The target is the bacterial thiamine biosynthesis protein ThiS.

Target sequence: MHLMVNGQEKELAAGSTVADLVADCGFRPGSVVVERNEEIVSGEAWRDVQLATDDVIEIVQFMGGGC

Starting nanobody, numbered sequentially like the target: QVQLQESGGGLVQAGGSLTLSCAVSGLNPSILFFGWFRQAPGKEREFVAAIARRGGDTYYTDSVKGRFTISRDNAKNTVFLQMNSLKPEDTAVYYCAAIELRRNPRTGLNYFEYYWGQGTQVTVSS

Predicted starting complex, target first:
């Protein structure tokens, strides 16, 4: 599936979660905030929130790093 | 004007505990998180912990997870960092921050803007 991550197109396997995306980008999970379609996704929910085609994801890090 | 004042730093033995406090005033609606950062001599300032202003979600760098706890006093604008099982590598100046989510109008992307306190020294002796 195709989605937008930090303003750039990214391809992920169908059924990927927010947690899978954070790991794929190499972020440390405790140091980032994820916004999906303009809503912050609680870190407790990352494993349960499945990504969809054309989702707009912003990952904002507490100082340093990127995808 | 956002203002932050840290207190509670000092000298402590390895394995010991210390509680840092941060009084915050002058908040604006775009400040969504409070955090603690630290800077050891000769190193860059690094993220330690953050807490959401609403909802209470917490965030920790890996090296402190399970040892440090960030919290807030609901009745007052005070942020705490409880530091347990301290190690010599935790030695640093600790900074409190108010963290604003802003949008870059040229790119449309969000980023964090920081308002910093003056810092408080924590020294952990072996």
């Amino acid at each position: 599936m195709h989605l937008m991550v930090n303003g750039q197109e990214k391809e992920l396997a169908a059924g990927s979660t927010v947690a899978d995306l954070v790991a794929d980008c190499g972020f440390r999970p405790g140091s980032v905030v994820v916004e999906r379609n303009e809503e912050i996704v609680s870190g407790e929910a990352w494993r349960d929130v499945q990504l969809a085609t054309d989702d707009v994801i912003e990952i904002v890090q507490f100082m340093g790093g990127g995808c | 004007q956002v203002q932050l004042q840290e207190s509670g730093g000092g000298l402590v033995q390895a394995g010991g505990s210390l509680t840092l406090s941060c009084a915050v005033s002058g908040l604006n609606p775009s400040i969504l998180f409070f955090g603690w950062f630290r800077q050891a001599p000769g190193k860059e300032r690094e993220f330690v912990a953050a807490i959401a202003r609403r909802g209470g979600d917490t965030y920790y760098t890996d090296s402190v997870k399970g040892r440090f706890t960030i919290s807030r006093d609901n009745a007052k604008n005070t942020v705490f960092l409880q530091m347990n099982s301290l190690k010599p590598e935790d030695t640093a100046v600790y900074y409190c921050a108010a963290i604003e989510l802003r949008r870059n109008p040229r790119t449309g992307l969000n980023y964090f803007e920081y308002y910093w306190g003056q810092g408080t020294q924590v020294t952990v002796s072996s």

All structures and binding outcomes here are computed predictions, with no experimental measurement behind them.

The first mutant carries I99M and G108K, both in the nanobody's CDR3 loop. In the starting design, which serves as the baseline, Ile99 rests against target Phe62 and Gly108 grazes target Glu58. The mutant ranks lower. Both new residues keep these partners, but the nanobody framework loses contacts with target Gly30, Ser31 and Met63. Flexible methionine may support the pose less well than branched isoleucine, although the two replacements cannot be separated.

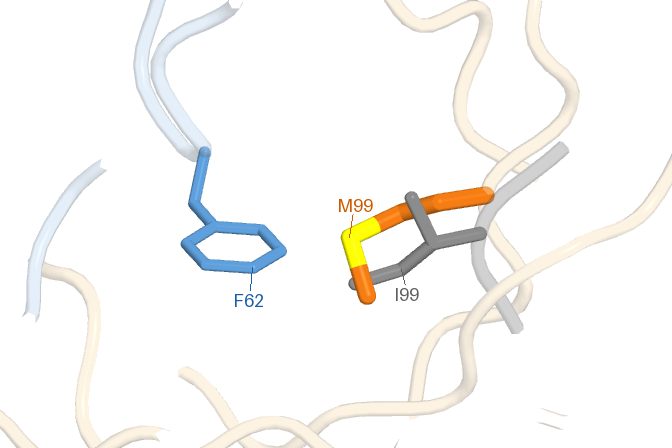
I99M beside target Phe62, with the old side chain in gray, the new one in orange and target residues in blue. Each close-up shows one of several predicted models, with close polar atoms joined by dashes; the text counts only contacts that most of the models share.

Y59A in CDR2 and F112R in CDR3 replace two aromatic residues. Tyr59 lies against target Gly30, Val33 and Phe62, and Phe112 against target Val33, Val60, Gln61 and Phe62. Predicted binding is greatly reduced, and the mutant cannot be placed reliably on the target. Removing one ring and exchanging the other for a charged chain probably undermines packing on this largely nonpolar patch.

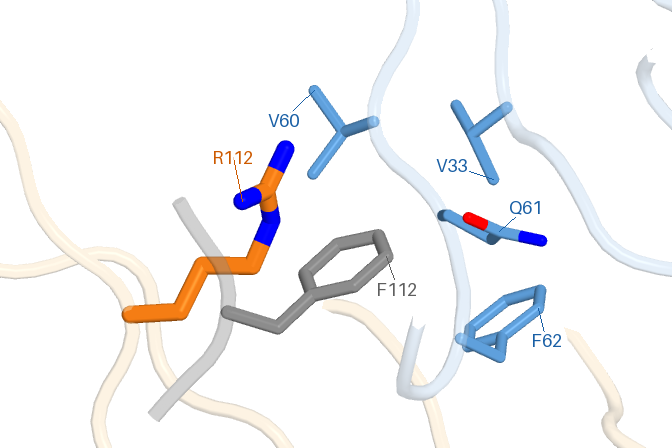
F112R, overlaid on the baseline pose, with target Val33, Val60, Gln61 and Phe62.

The next mutant combines L109Y and Y114I in CDR3. Leu109 contacts target Asn6, while Tyr114 lies against target Met63 and hydrogen-bonds to its backbone. The pair is computed to be strongly unfavorable. No dependable complex emerges, so the cause is uncertain: isoleucine has no side-chain group to make that hydrogen bond, and tyrosine may be too bulky at position 109.

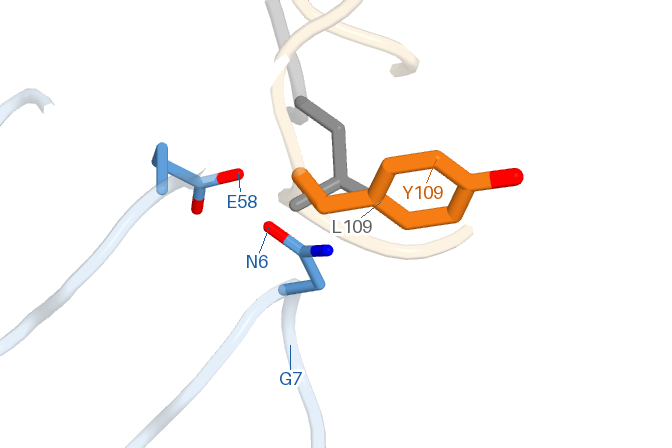
L109Y with target Asn6, Gly7 and Glu58.

L32V shortens a CDR1 residue that brushes target Ile40, and I99L alters the branching of the side chain next to target Phe62. This mutant ranks below the baseline. Val32 has no lasting contact with the target, and Leu99 still meets Phe62. The same framework contacts disappear as in the I99M mutant, which suggests, without isolating the effect, that the shape of Ile99 helps seat the nanobody.

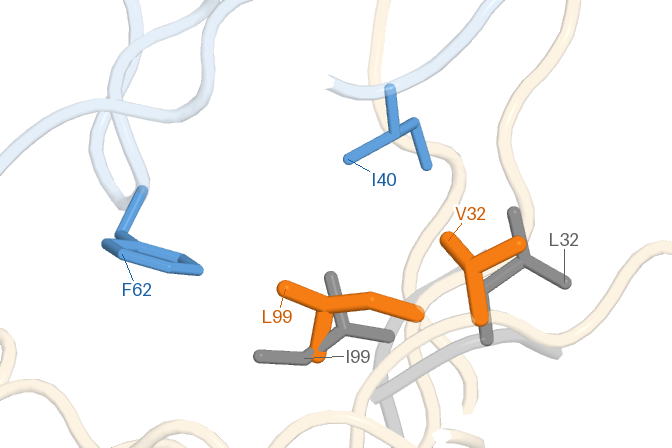
I99L and L32V with target Ile40 and Phe62.

G108H adds a ring where the glycine only skims target Glu58. Predicted binding is essentially unchanged, and the replacement is not kept. His108 remains just as peripheral, while nanobody Tyr59 picks up a contact with target Val32. The position appears to have room for a side chain but little to offer this one.

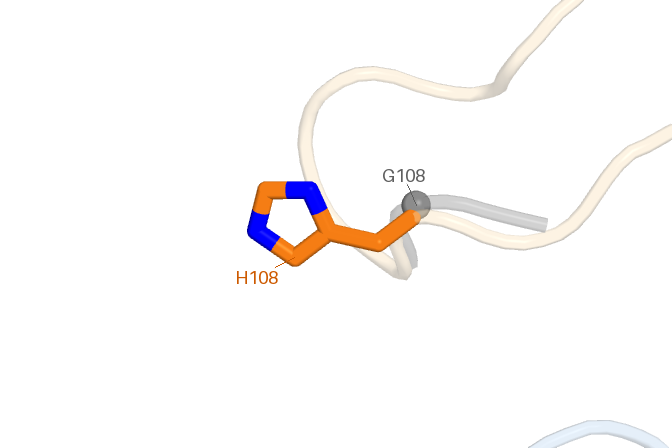
G108H, with no target residue close enough to be drawn.

Y59H and Y114Q replace the tyrosine on target Gly30, Val33 and Phe62 and the tyrosine on target Met63. The mutant ranks far lower, and its binding mode is unresolved. Both new side chains can form hydrogen bonds, but they are smaller and more polar, so lost nonpolar packing at either site is a plausible cause.

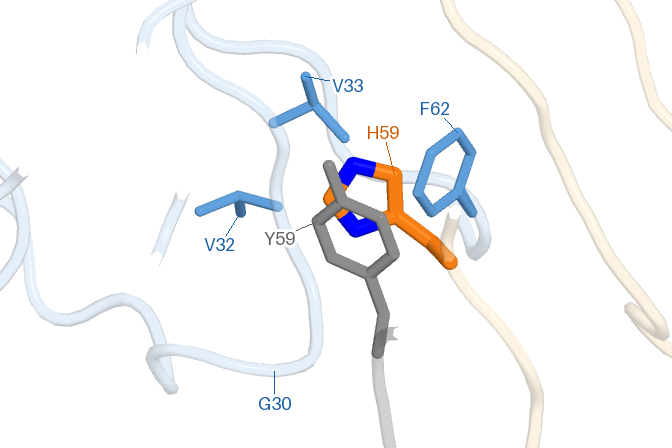
Y59H with target Gly30, Val32, Val33 and Phe62.

Y114F, tested alone, removes the hydroxyl from the residue that contacts target Met63 and bonds to its backbone. Predicted binding is reduced. The ring now meets target Phe62 instead, the hydrogen bond is gone, and framework Arg45 also loses touch with Met63. The hydroxyl probably holds this segment of the target against the nanobody in a way that the ring alone cannot.

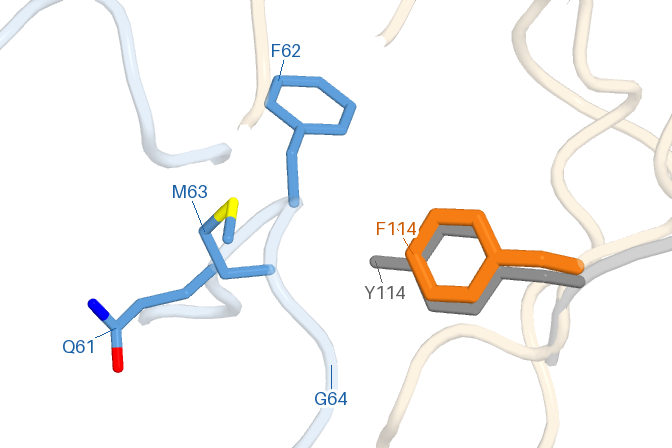
Y114F with target Gln61, Phe62, Met63 and Gly64.

G108M, at the fringe near target Glu58, is paired with F112R, which replaces the ring lying on target Val33, Val60, Gln61 and Phe62. The combination is computed to be highly unfavorable and yields no trustworthy pose. Since position 108 tolerates histidine and both Arg112 mutants fare this poorly, a charge on the nonpolar patch is the likelier cause, though F112R is not tested alone.

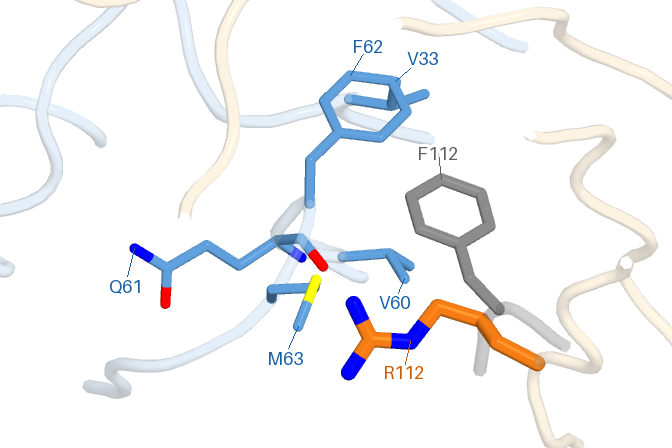
F112R, superimposed on the baseline pose, with target Val33, Val60, Gln61, Phe62 and Met63.

G56D introduces an acid at a CDR2 position with no persistent target contact. The mutant ranks about level with the baseline and is set aside. Asp56 finds no partner either. Its neighbor Asp57 is no longer close to the like charge of target Glu44, but this brings no evident benefit.

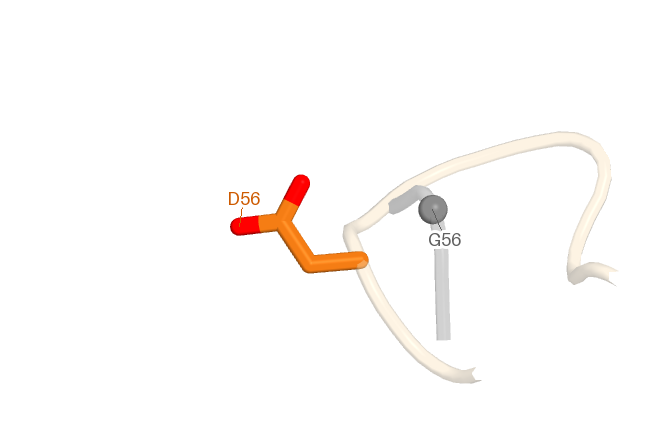
G56D, with no target residue near enough to appear.

The next replacements are L32M and D57Q. Leu32 lightly touches target Ile40, and Asp57 hydrogen-bonds to target Ser42 while sitting near the acidic Glu44. Together they are computed to be unfavorable. Met32 keeps the light contact, and Gln57 retains the Ser42 bond, removes the like-charge pairing and adds a bond to the backbone of target Gly43. These apparently helpful contacts do not explain the result.

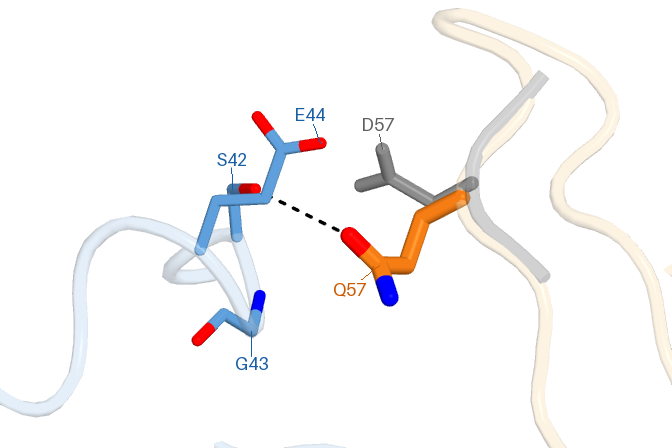
D57Q with target Ser42, Gly43 and Glu44.

L109I changes the branching of the residue against target Asn6, and the accompanying Y114F removes the hydroxyl from the tyrosine bonded to target Met63. Predicted binding is sharply reduced, with no credible placement of the nanobody. The drop exceeds that of Y114F alone, so isoleucine seems to add a cost, perhaps because branching near the backbone disturbs the CDR3 conformation.

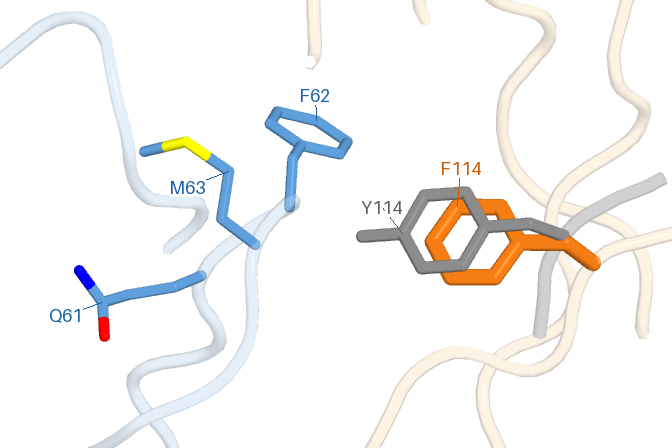
Y114F with target Gln61, Phe62 and Met63.

R102L exchanges a charged CDR3 residue, which makes no stable contact with the target, for a nonpolar one. The mutant ranks higher and becomes the baseline. Leu102 does not engage the target either. Elsewhere, nanobody Tyr59 gains a contact with target Val32 and Arg45 loses its contact with target Met63. These shifts do not account for the gain, which may arise indirectly through the shape of the loop.

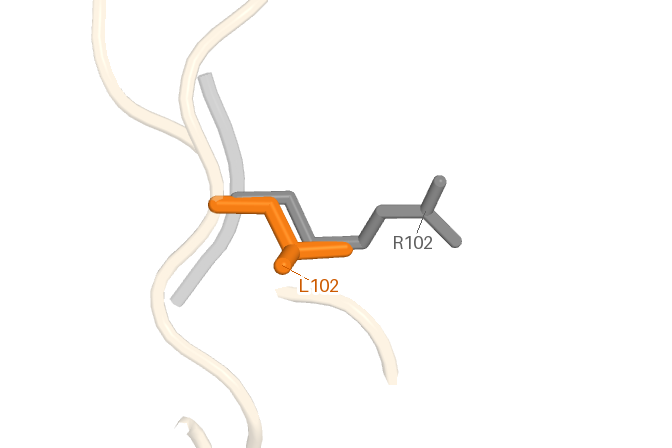
R102L, with no target residue within drawing range.

On this baseline, L32N is combined with N110K. Leu32 has marginal contact with target Ile40, while Asn110 in CDR3 hydrogen-bonds to target Glu35 and Glu58 and lies against the latter. Predicted binding is improved, and both replacements are carried forward with R102L. Asn32 makes no regular contact. Lys110 gives up the asparagine's hydrogen bonds, forms salt bridges with target Glu35 and Glu38, and still lies against Glu58. Nanobody Arg103 also gains salt bridges to Glu38 and Glu58. Positive charge meeting this acidic cluster is the likely reason, although a contribution from L32N cannot be excluded.

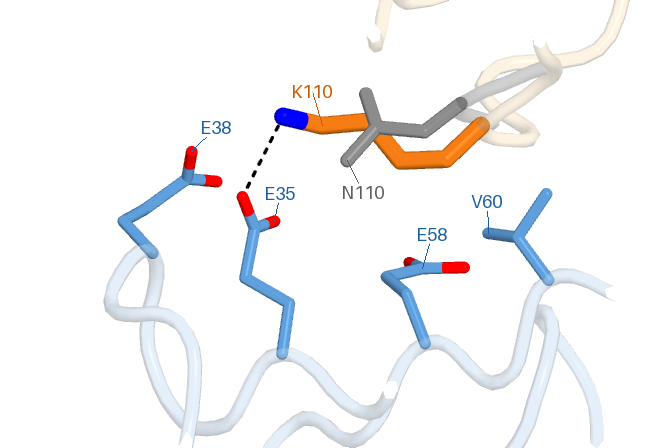
N110K with target Glu35, Glu38, Glu58 and Val60.

F112Y adds a hydroxyl to the ring seated on target Val33, Val60, Gln61 and Phe62. The mutant ranks far below the baseline. Tyr112 keeps all these contacts and even hydrogen-bonds to the backbone of Val60, so the contacts alone do not explain the loss. Burying a polar group here may cost more than the new bond returns, an interpretation consistent with the Arg112 mutants.

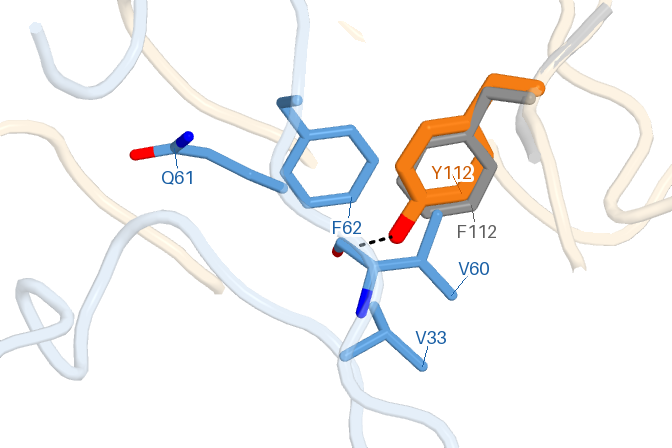
F112Y with target Val33, Val60, Gln61 and Phe62.

G56D is now tested on the current baseline, where Gly56 still has no consistent target partner. Predicted binding stays about the same, and the glycine is retained. Asp56 again does not engage the target, which suggests that this position lies outside the working interface.

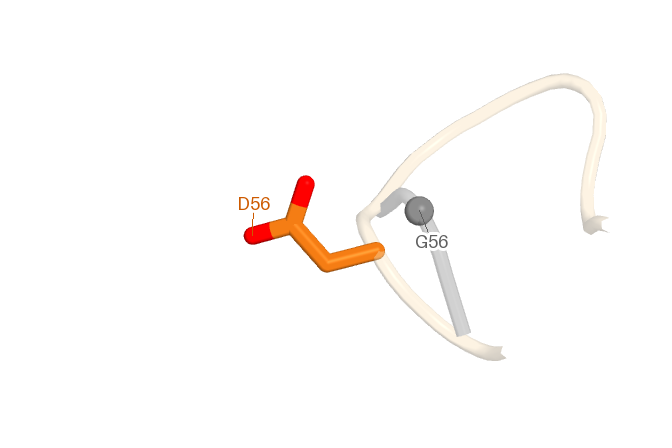
G56D on the updated baseline, with no target residue close enough to show.

L101G and G108E both alter CDR3. In the baseline, Leu101 rests on target Ile40 and Val60, and Gly108 grazes target Glu58. The pair is computed to be unfavorable. Neither new residue maintains contact with the target. Nanobody Phe33 loses target Ile40 and Phe37 loses target Phe62, although Lys110 gains packing against target Glu35. Deleting the leucine side chain probably loosens the nonpolar interface, and an acid near Glu58 may add repulsion.

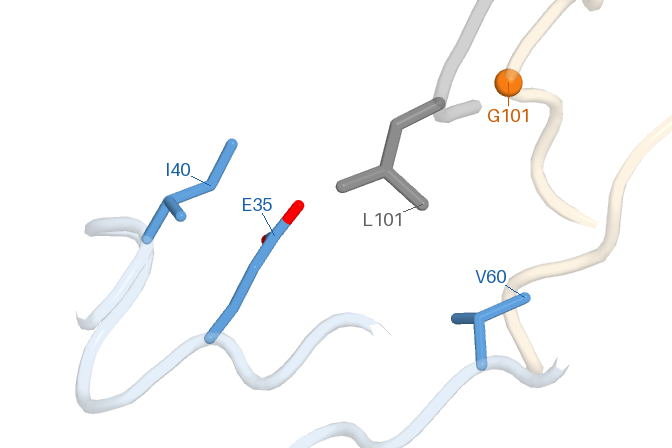
L101G with target Glu35, Ile40 and Val60.

N104D places a negative charge at a CDR3 position that has no sustained contact with the target. The ranking is effectively unchanged, and the replacement is not adopted. Asp104 likewise makes no contact, so its charge is probably too far from the target's glutamates to matter.

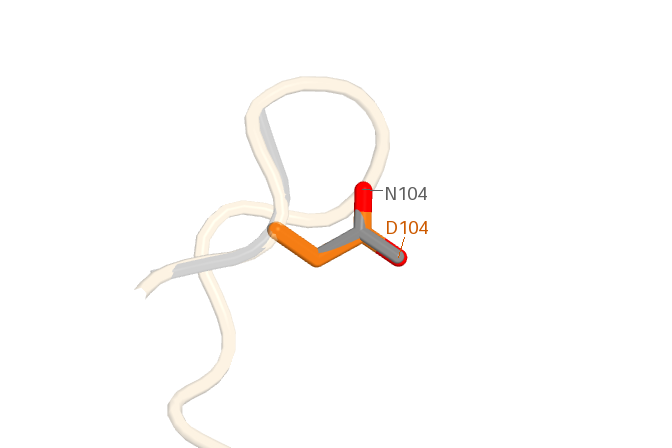
N104D, with no target residue near enough to be drawn.

Y114F is applied to the current baseline, in which Tyr114 still lies against target Met63 and bonds to its backbone. The mutant ranks lower and is not kept. Phe114 only skims target Phe62, framework Trp116 loses target Met63, and nanobody Tyr59 loses target Val32. The result again points to the hydroxyl as an anchor, and the salt bridges at the acidic cluster do not appear to make it dispensable.

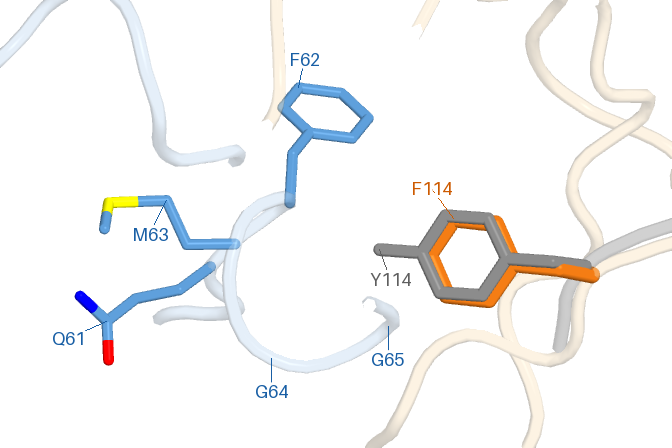
Y114F with target Gln61, Phe62, Met63, Gly64 and Gly65.

The best design overall carries L32N, R102L and N110K. It ranks far higher than the starting nanobody, and its predicted interface is of moderate confidence.

Final sequence: QVQLQESGGGLVQAGGSLTLSCAVSGLNPSINFFGWFRQAPGKEREFVAAIARRGGDTYYTDSVKGRFTISRDNAKNTVFLQMNSLKPEDTAVYYCAAIELLRNPRTGLKYFEYYWGQGTQVTVSS

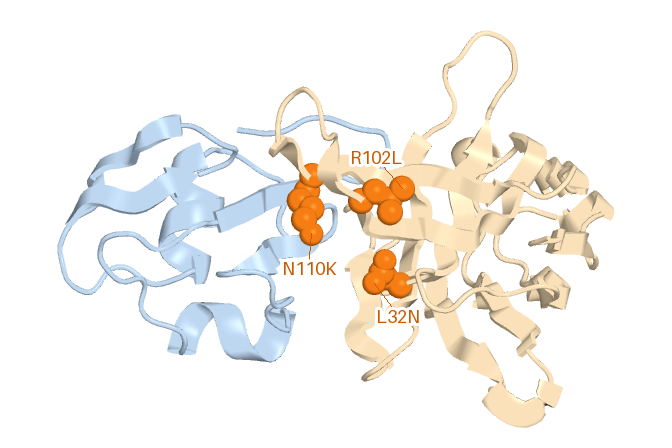
The final complex, with the target in pale blue, the nanobody in pale orange and side chains that differ from the start as orange spheres.

The predictions favor a binder that covers the target's nonpolar patch of Val33, Ile40, Val60, Phe62 and Met63 with closely fitting aromatic and aliphatic side chains. The clearest preferences on the nanobody are phenylalanine at 112, where even an added hydroxyl is very costly, and tyrosine at 114, whose hydroxyl appears to secure the Met63 backbone. Paired replacements give less direct support for keeping Tyr59, Ile99, Leu101 and Leu109. Nanobody Phe33, Phe37, Phe47 and Trp116 complete the nonpolar surface, while Tyr60 bonds backbone to backbone with target Gly30 and Asp62 pairs with target Arg28, though none of these is varied.

Beside this patch, target Glu35, Glu38 and Glu58 appear to favor long, positively charged side chains, supplied by nanobody Lys110 and Arg103. Leucine is preferred to arginine at 102 without any direct contact, whereas the single replacements at 56, 104 and 108 make little difference. The predictions argue against shrinking the nonpolar contact residues, putting charge or polarity at 112, and removing the hydroxyl at 114. They also caution against judging a replacement by its new hydrogen bonds, since the mutants that gain one at 57 and 112 both rank lower.